# A nanobody against a HicB family antitoxin

The surface this nanobody covers is made of a strand, the loop leading into it and a neighboring helix, with acidic side chains scattered among hydrophobic ones. It belongs to a type II toxin-antitoxin system HicB family antitoxin from Leptolyngbyaceae.

Target sequence: MTDTNYLPTSIRLAHRGYEASAVVDPTDGYLQGMVEGLEQDLLSFDGDDIAELAANFKTAVDEYLEDCAERGVEAEKPKISAPA

Starting nanobody: QVQLQESGGGLVQAGGSLRLSCAASGSLDSLDAIGWYRQAPGKQRELVAHSTSDGSLTYADSVKGRFTISRDNAKNTVYLQMNSLKPEDTAVYYCNALLRFTRYHLRMYWGQGTQVTVSS

Predicted starting complex, target first:
């Protein structure tokens, strides 16, 4: 591995109509992601590797939708969705 | 389910002071942070100051030493004391609250904003 700075890696995830991007923290390799296209709700998740990140993303969306249903409120739909 | 109403803005000469208030109402049990953002014309909205639920205070570098955030829990009101005001402090000031609903889910609430204008 060279001693040059590495570039952040962008990871794209999709689940149940929600999309997210994630980046790698250059200091420790930790992955952090956020659901895109929401204005009032912030859905964020993290992981030590790609598999954990993806599982936590799925859980974040599933729990969000379940919580909205339990409270009788409509989940916020992404405002801008530009699938790759 | 949370409403925020700002007051205390106005026109003031450079070097002057203003105190902004934000009255919060509704369900505040899961409050994660509350504070102030500002937006000048043509600029992005920026953090000014906020208080997290653990008691930590955060200030933008541009206001440190001049602005003080405080909270009156009995009145559900947060204040921004602004001293030594400069023309570059001119902006609409917004109260902002973050409430946590799940380990992955925060929800933002915003007030309508109050105008602060600092003349030179």
């Amino acid at each position: 591995m060279t001693d040059t700075n590495y570039l952040p890696t962008s990871i794209r995830l999709a689940h149940r109509g929600y999309e997210a991007s994630a980046v790698v923290d250059p200091t420790d390799g930790y992955l952090q992601g956020m659901v895109e296209g929401l204005e009032q709700d912030l859905l964020s998740f993290d992981g030590d590797d790609i598999a954990e990140l993806a599982a936590n993303f799925k859980t974040a969306v599933d729990e969000y939708l379940e919580d909205c249903a339990e409270r009788g409120v409509e989940a916020e739909k992404p405002k801008i969705s530009a699938p790759a | 389910q949370v409403q925020l109403q700002e007051s205390g803005g106005g026109l003031v000469q450079a070097g002057g002071s203003l105190r902004l208030s934000c009255a919060a109402s509704g369900s505040l049990d899961s409050l994660d942070a509350i504070g102030w953002y500002r937006q000048a014309p043509g600029k992005q909205r920026e953090l000014v100051a906020h208080s997290t639920s653990d008691g930590s205070l955060t200030y933008a570098d541009s206001v440190k030493g001049r602005f003080t955030i405080s909270r009156d829990n009995a009145k559900n009101t947060v204040y921004l004391q602004m001293n030594s005001l400069k023309p570059e402090d001119t902006a609409v000031y917004y109260c902002n609250a973050l409430l946590r609903f799940t380990r992955y889910h925060l929800r933002m609430y915003w007030g309508q904003g109050t105008q602060v204008t600092v003349s030179s």

All structures and outcomes here are computed, and none has been measured in an experiment. Numbering runs sequentially along each chain and follows no antibody scheme.

The nanobody meets the target through CDR3, where every substitution below lies. Its residues 104, 106 and 108 form backbone hydrogen bonds with target S44, L42 and Q40, pairing like adjacent strands of a sheet. Each design is compared with the parent sequence, the best one up to that point.

## Design 1

What happens when the binder takes the substitution H105D?

Prediction: The design ranks far lower, and the parent sequence stays. H105 hydrogen-bonds to target D41 and lies against L43 and Y64, between strand and helix. With aspartate, no reliable pose emerges. A carboxylate would probably repel D41 and be poorly accommodated beside the hydrophobic side chains.

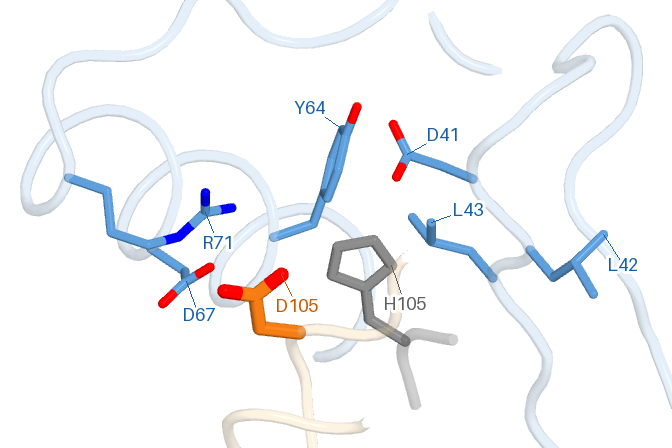
H105D laid onto the earlier pose near target D41, L43 and Y64, with the old side chain gray, the new one orange and target residues blue. Only one of the repeated predictions is pictured each time, with dashes for its possible hydrogen bonds; the discussion ignores those that don't recur across predictions.

## Design 2

How does M108S compare with the parent sequence?

Prediction: The two rank about level, so methionine is kept. Serine gives up the packing against target L42 but preserves the backbone hydrogen bond to Q40. The methionine side chain appears to contribute little.

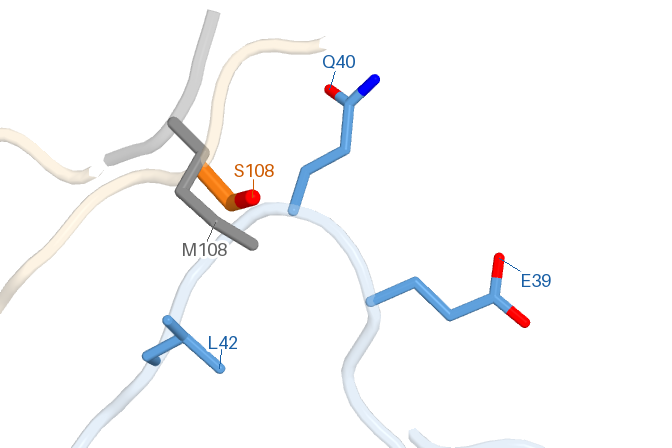
M108S beside target E39, Q40 and L42.

## Design 3

What is the joint effect of Y104N and L106F?

Prediction: The pair underperforms in silico and is dropped. Y104 lies against target F45, N56, T59 and A60 and hydrogen-bonds to N56. Asparagine retains only A60 from that group, while keeping the backbone pairing with S44 and adding a hydrogen bond to that backbone. F106 contacts target L42 as leucine does. The smaller footprint at 104 may matter, but the two effects cannot be separated.

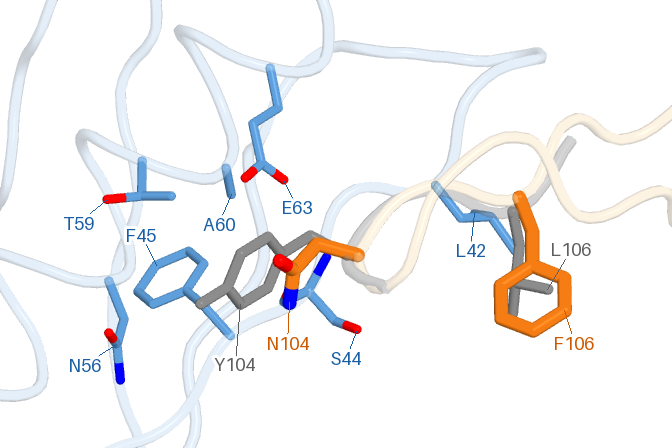
Y104N and L106F with target L42, S44, F45, N56 and A60.

## Design 4

Where does R107Y rank?

Prediction: It ranks lower, and arginine remains. R107 forms a salt bridge with target D41 and a hydrogen bond with Q40, whereas tyrosine only rests against both. Binder F101 also loses contact with target R71. A bulky ring may fit poorly against this polar patch and disturb the rest of CDR3.

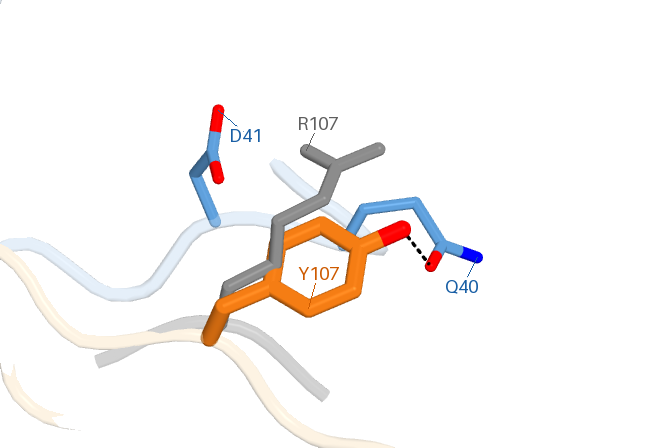
R107Y next to target Q40 and D41.

## Design 5

How does the calculation treat M108Q?

Prediction: Glutamine is favored and enters the parent sequence. It keeps the backbone bond to target Q40, trades packing on L42 for packing on Q40, and adds a hydrogen bond to the backbone of E39. Its amide plausibly fastens the end of the paired strands to the target loop, which serine is too short to do and methionine is chemically unsuited for.

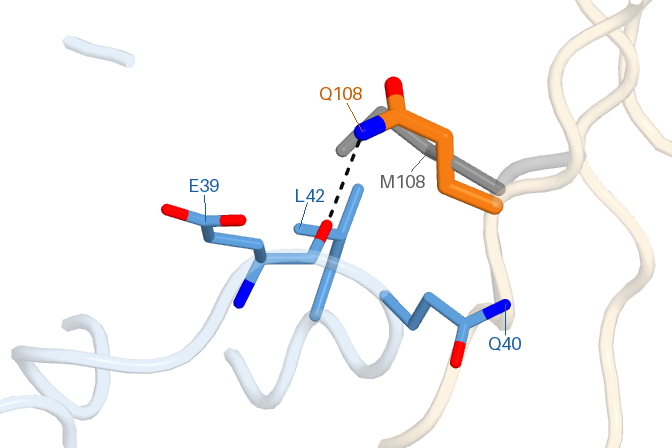
M108Q among target E39, Q40 and L42.

## Design 6

What follows from L98Q, nearer the start of CDR3?

Prediction: The ranking is essentially unchanged, and leucine stays. Both side chains merely graze target L42, so their difference in polarity seems to matter little at this edge of the interface.

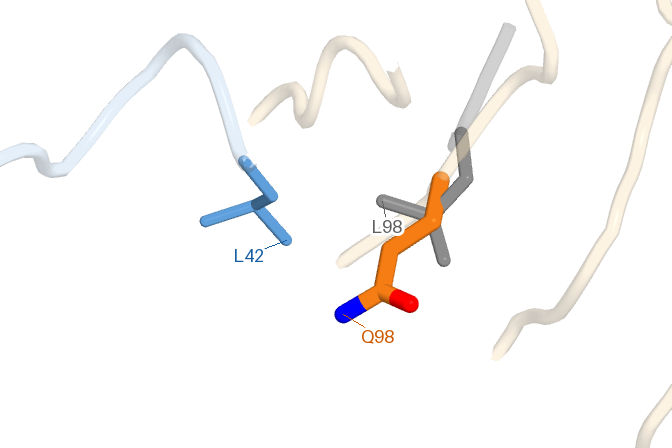
L98Q near target L42.

## Design 7

How does the binder fare with L106Y?

Prediction: The calculation disfavors it, so L106 is retained. In this parent sequence, leucine's steady contact is its backbone hydrogen bond with target L42, and tyrosine makes the same bond. The contacts do not explain the drop, although the larger ring may be harder to accommodate.

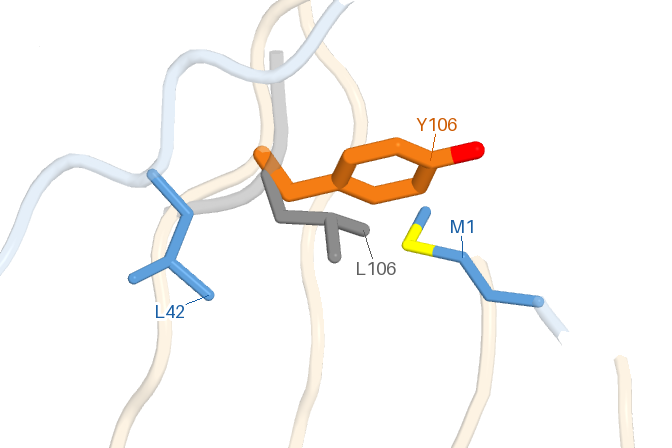
L106Y with target M1 and L42.

## Design 8

What does Y104L do on its own?

Prediction: Leucine underperforms in silico by a wide margin and is set aside. It holds the backbone bond to target S44 and still touches F45 and A60. However, it loses tyrosine's hydrogen bond to N56 and its packing on N56, T59 and, in this parent sequence, E63. A purely hydrophobic side chain may suit this partly polar site poorly.

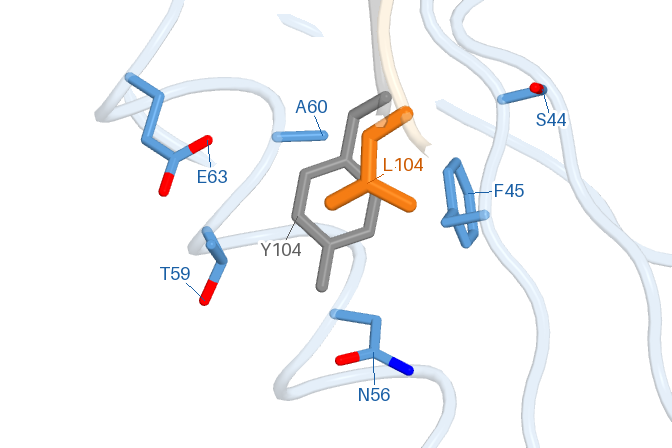
Y104L with target S44, F45, N56, T59, A60 and E63.

## Design 9

And what of Y104V at the same position?

Prediction: This design ranks far lower, leaving tyrosine in place. Valine keeps the backbone pairing, but its packing is limited to target S44 and A60. Branched residues like valine generally suit strands, yet that is apparently not enough here. Like leucine, it offers no polar group.

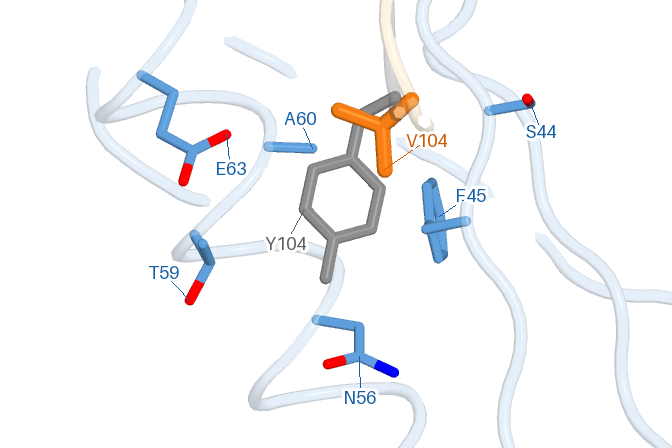
Y104V with target S44, F45, N56 and A60.

## Design 10

How does R107V compare?

Prediction: Valine outperforms arginine in silico and is carried forward. The salt bridge to target D41 and the hydrogen bond to Q40 disappear, and valine only brushes those residues, so the contacts do not account for the gain. One possibility is that a compact, branched side chain steadies the strand conformation, while an exposed salt bridge is worth little. Tyrosine's result in design 4 may therefore reflect its bulk more than the lost charge.

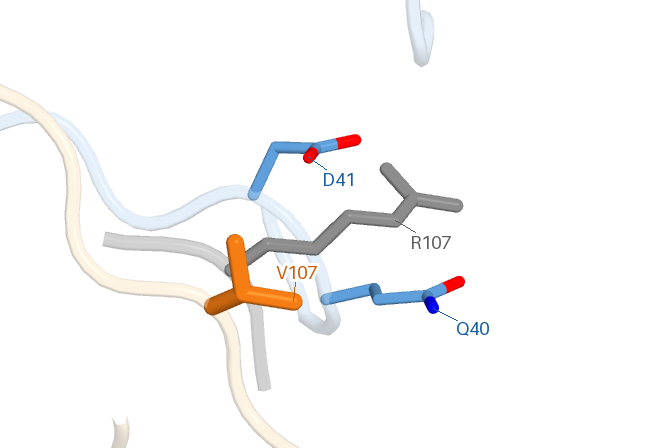
R107V beside target Q40 and D41.

## Design 11

What is the outcome of L106S?

Prediction: Serine is strongly disfavored by the calculation, and the parent sequence stands. The binder shifts, the backbone bond to target L42 is lost, and residue 106 makes only glancing contact with L42, L43 and S44. Taken with design 7, this suggests that a medium-sized hydrophobic side chain helps hold the middle of the pairing in place.

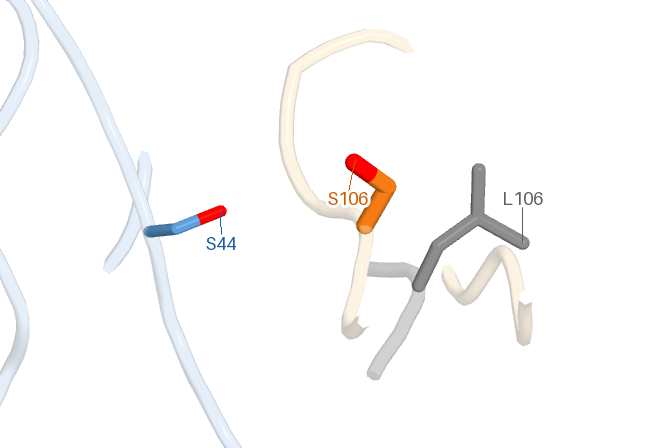
L106S near target S44, with the old binder laid onto the new pose.

## Design 12

Where does Y104T fall?

Prediction: It ranks about even with the parent sequence, which keeps tyrosine. Threonine preserves the backbone bond to target S44 and packs on S44 and A60, so tyrosine's wider reach to F45, N56, T59 and E63 seems dispensable. Valine makes the same contacts yet fares much worse, a gap those contacts cannot explain. Threonine and tyrosine share a hydroxyl, which may suit the partly polar surroundings.

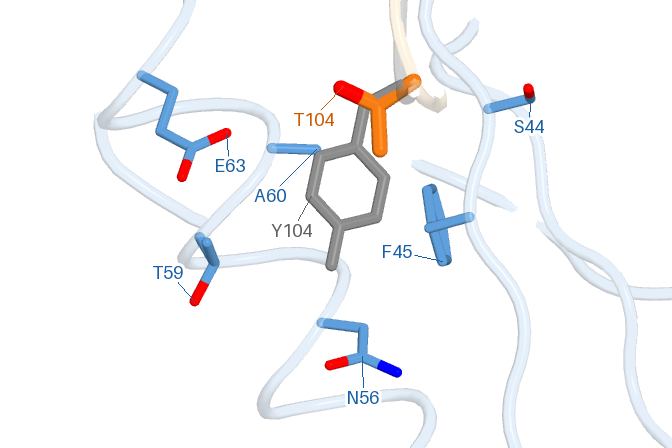
Y104T with target S44, F45, N56 and A60.

## Design 13

What happens when F101R and Y104T are made together?

Prediction: The design ranks higher, and both substitutions join the parent sequence. F101 had come to rest against D67 on the target helix. Arginine forms a salt bridge with that aspartate and packs on target R71, despite their like charges. T104 behaves as in design 12, and binder V107 now packs on target Q40. Since Y104T alone is neutral, the gain probably comes from R101, though it is not tested without threonine.

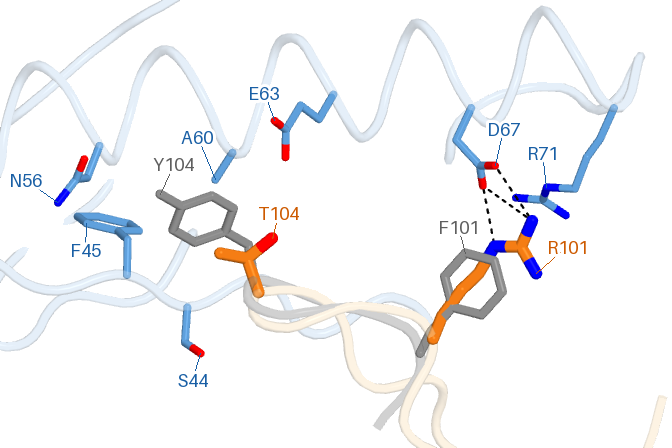
F101R and Y104T with target S44, A60, D67 and R71.

## Design 14

How does the new parent sequence respond to R101G?

Prediction: The ranking falls much lower, so arginine is kept. Glycine makes no lasting contact with the target, giving up both the D67 salt bridge and the packing on R71. Its flexibility may also loosen CDR3.

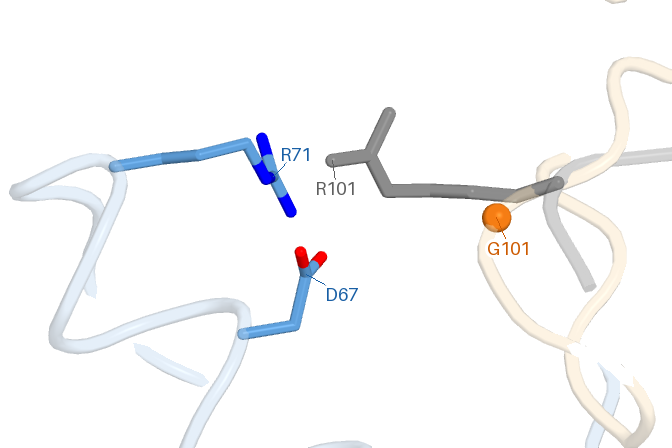
R101G opposite target D67 and R71.

## Design 15

What about R101Y?

Prediction: Tyrosine underperforms in silico and is not adopted. It packs on target D67 and hydrogen-bonds to it, while binder R103 gains a salt bridge with target D46. These contacts apparently fall short of arginine's charge pairing, though the drop is smaller than with glycine.

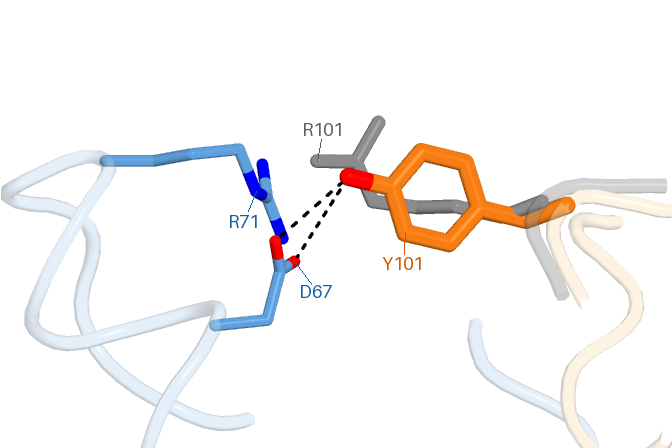
R101Y beside target D67 and R71.

## Design 16

How do L98V and R101G perform as a pair?

Prediction: The calculation heavily disfavors them, and neither is kept. V98 loses leucine's light touch on target L42, and G101 again has no stable contact. The pose moves, and binder T104 stops packing on target S44. R101G alone causes a large drop, so the effect of L98V remains unclear.

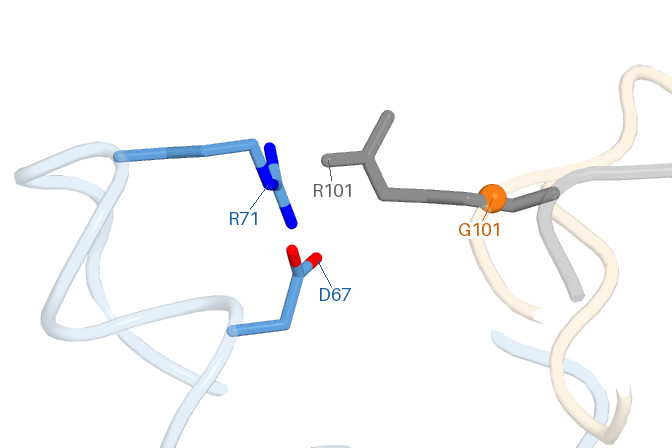
R101G with target D67 and R71.

## The resulting nanobody

The best design overall is design 13, which carries F101R, Y104T, R107V and M108Q. It ranks far higher than the starting nanobody, and its interface is predicted with confidence.

Final sequence: QVQLQESGGGLVQAGGSLRLSCAASGSLDSLDAIGWYRQAPGKQRELVAHSTSDGSLTYADSVKGRFTISRDNAKNTVYLQMNSLKPEDTAVYYCNALLRRTRTHLVQYWGQGTQVTVSS

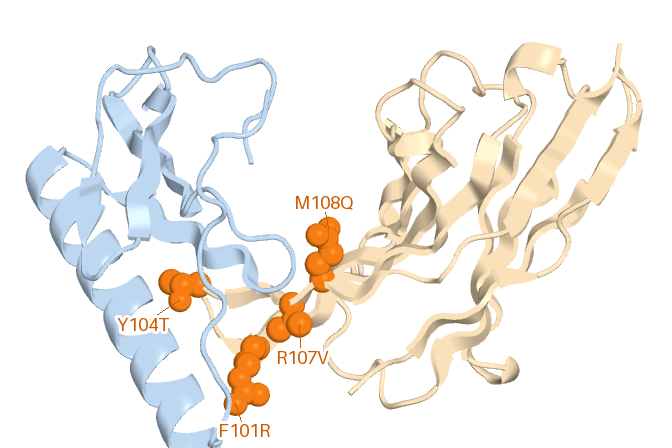
The final complex, with the target pale blue, the binder pale orange and the side chains that differ from the start as orange spheres.

## What this target wants from a binder

The predictions favor a CDR3 that pairs with the target strand, with the backbones of binder residues 104, 106 and 108 bonded to target S44, L42 and Q40. Within that stretch, they favor histidine at 105, against target D41, L43 and Y64, although aspartate is the only alternative tried. Position 106 does best with leucine, and position 104 accepts the hydroxyl-bearing threonine or tyrosine.

At the ends of the interface, the calculation prefers arginine at 101 to pair with target D67, and glutamine at 108 to reach the backbone of target E39. At 107 it prefers compact valine even to an arginine that forms a salt bridge, so more contacts do not always mean a higher rank.

The predictions argue against a negative charge at 105, leucine or valine at 104, serine or tyrosine at 106, tyrosine at 107, and glycine or, less severely, tyrosine at 101.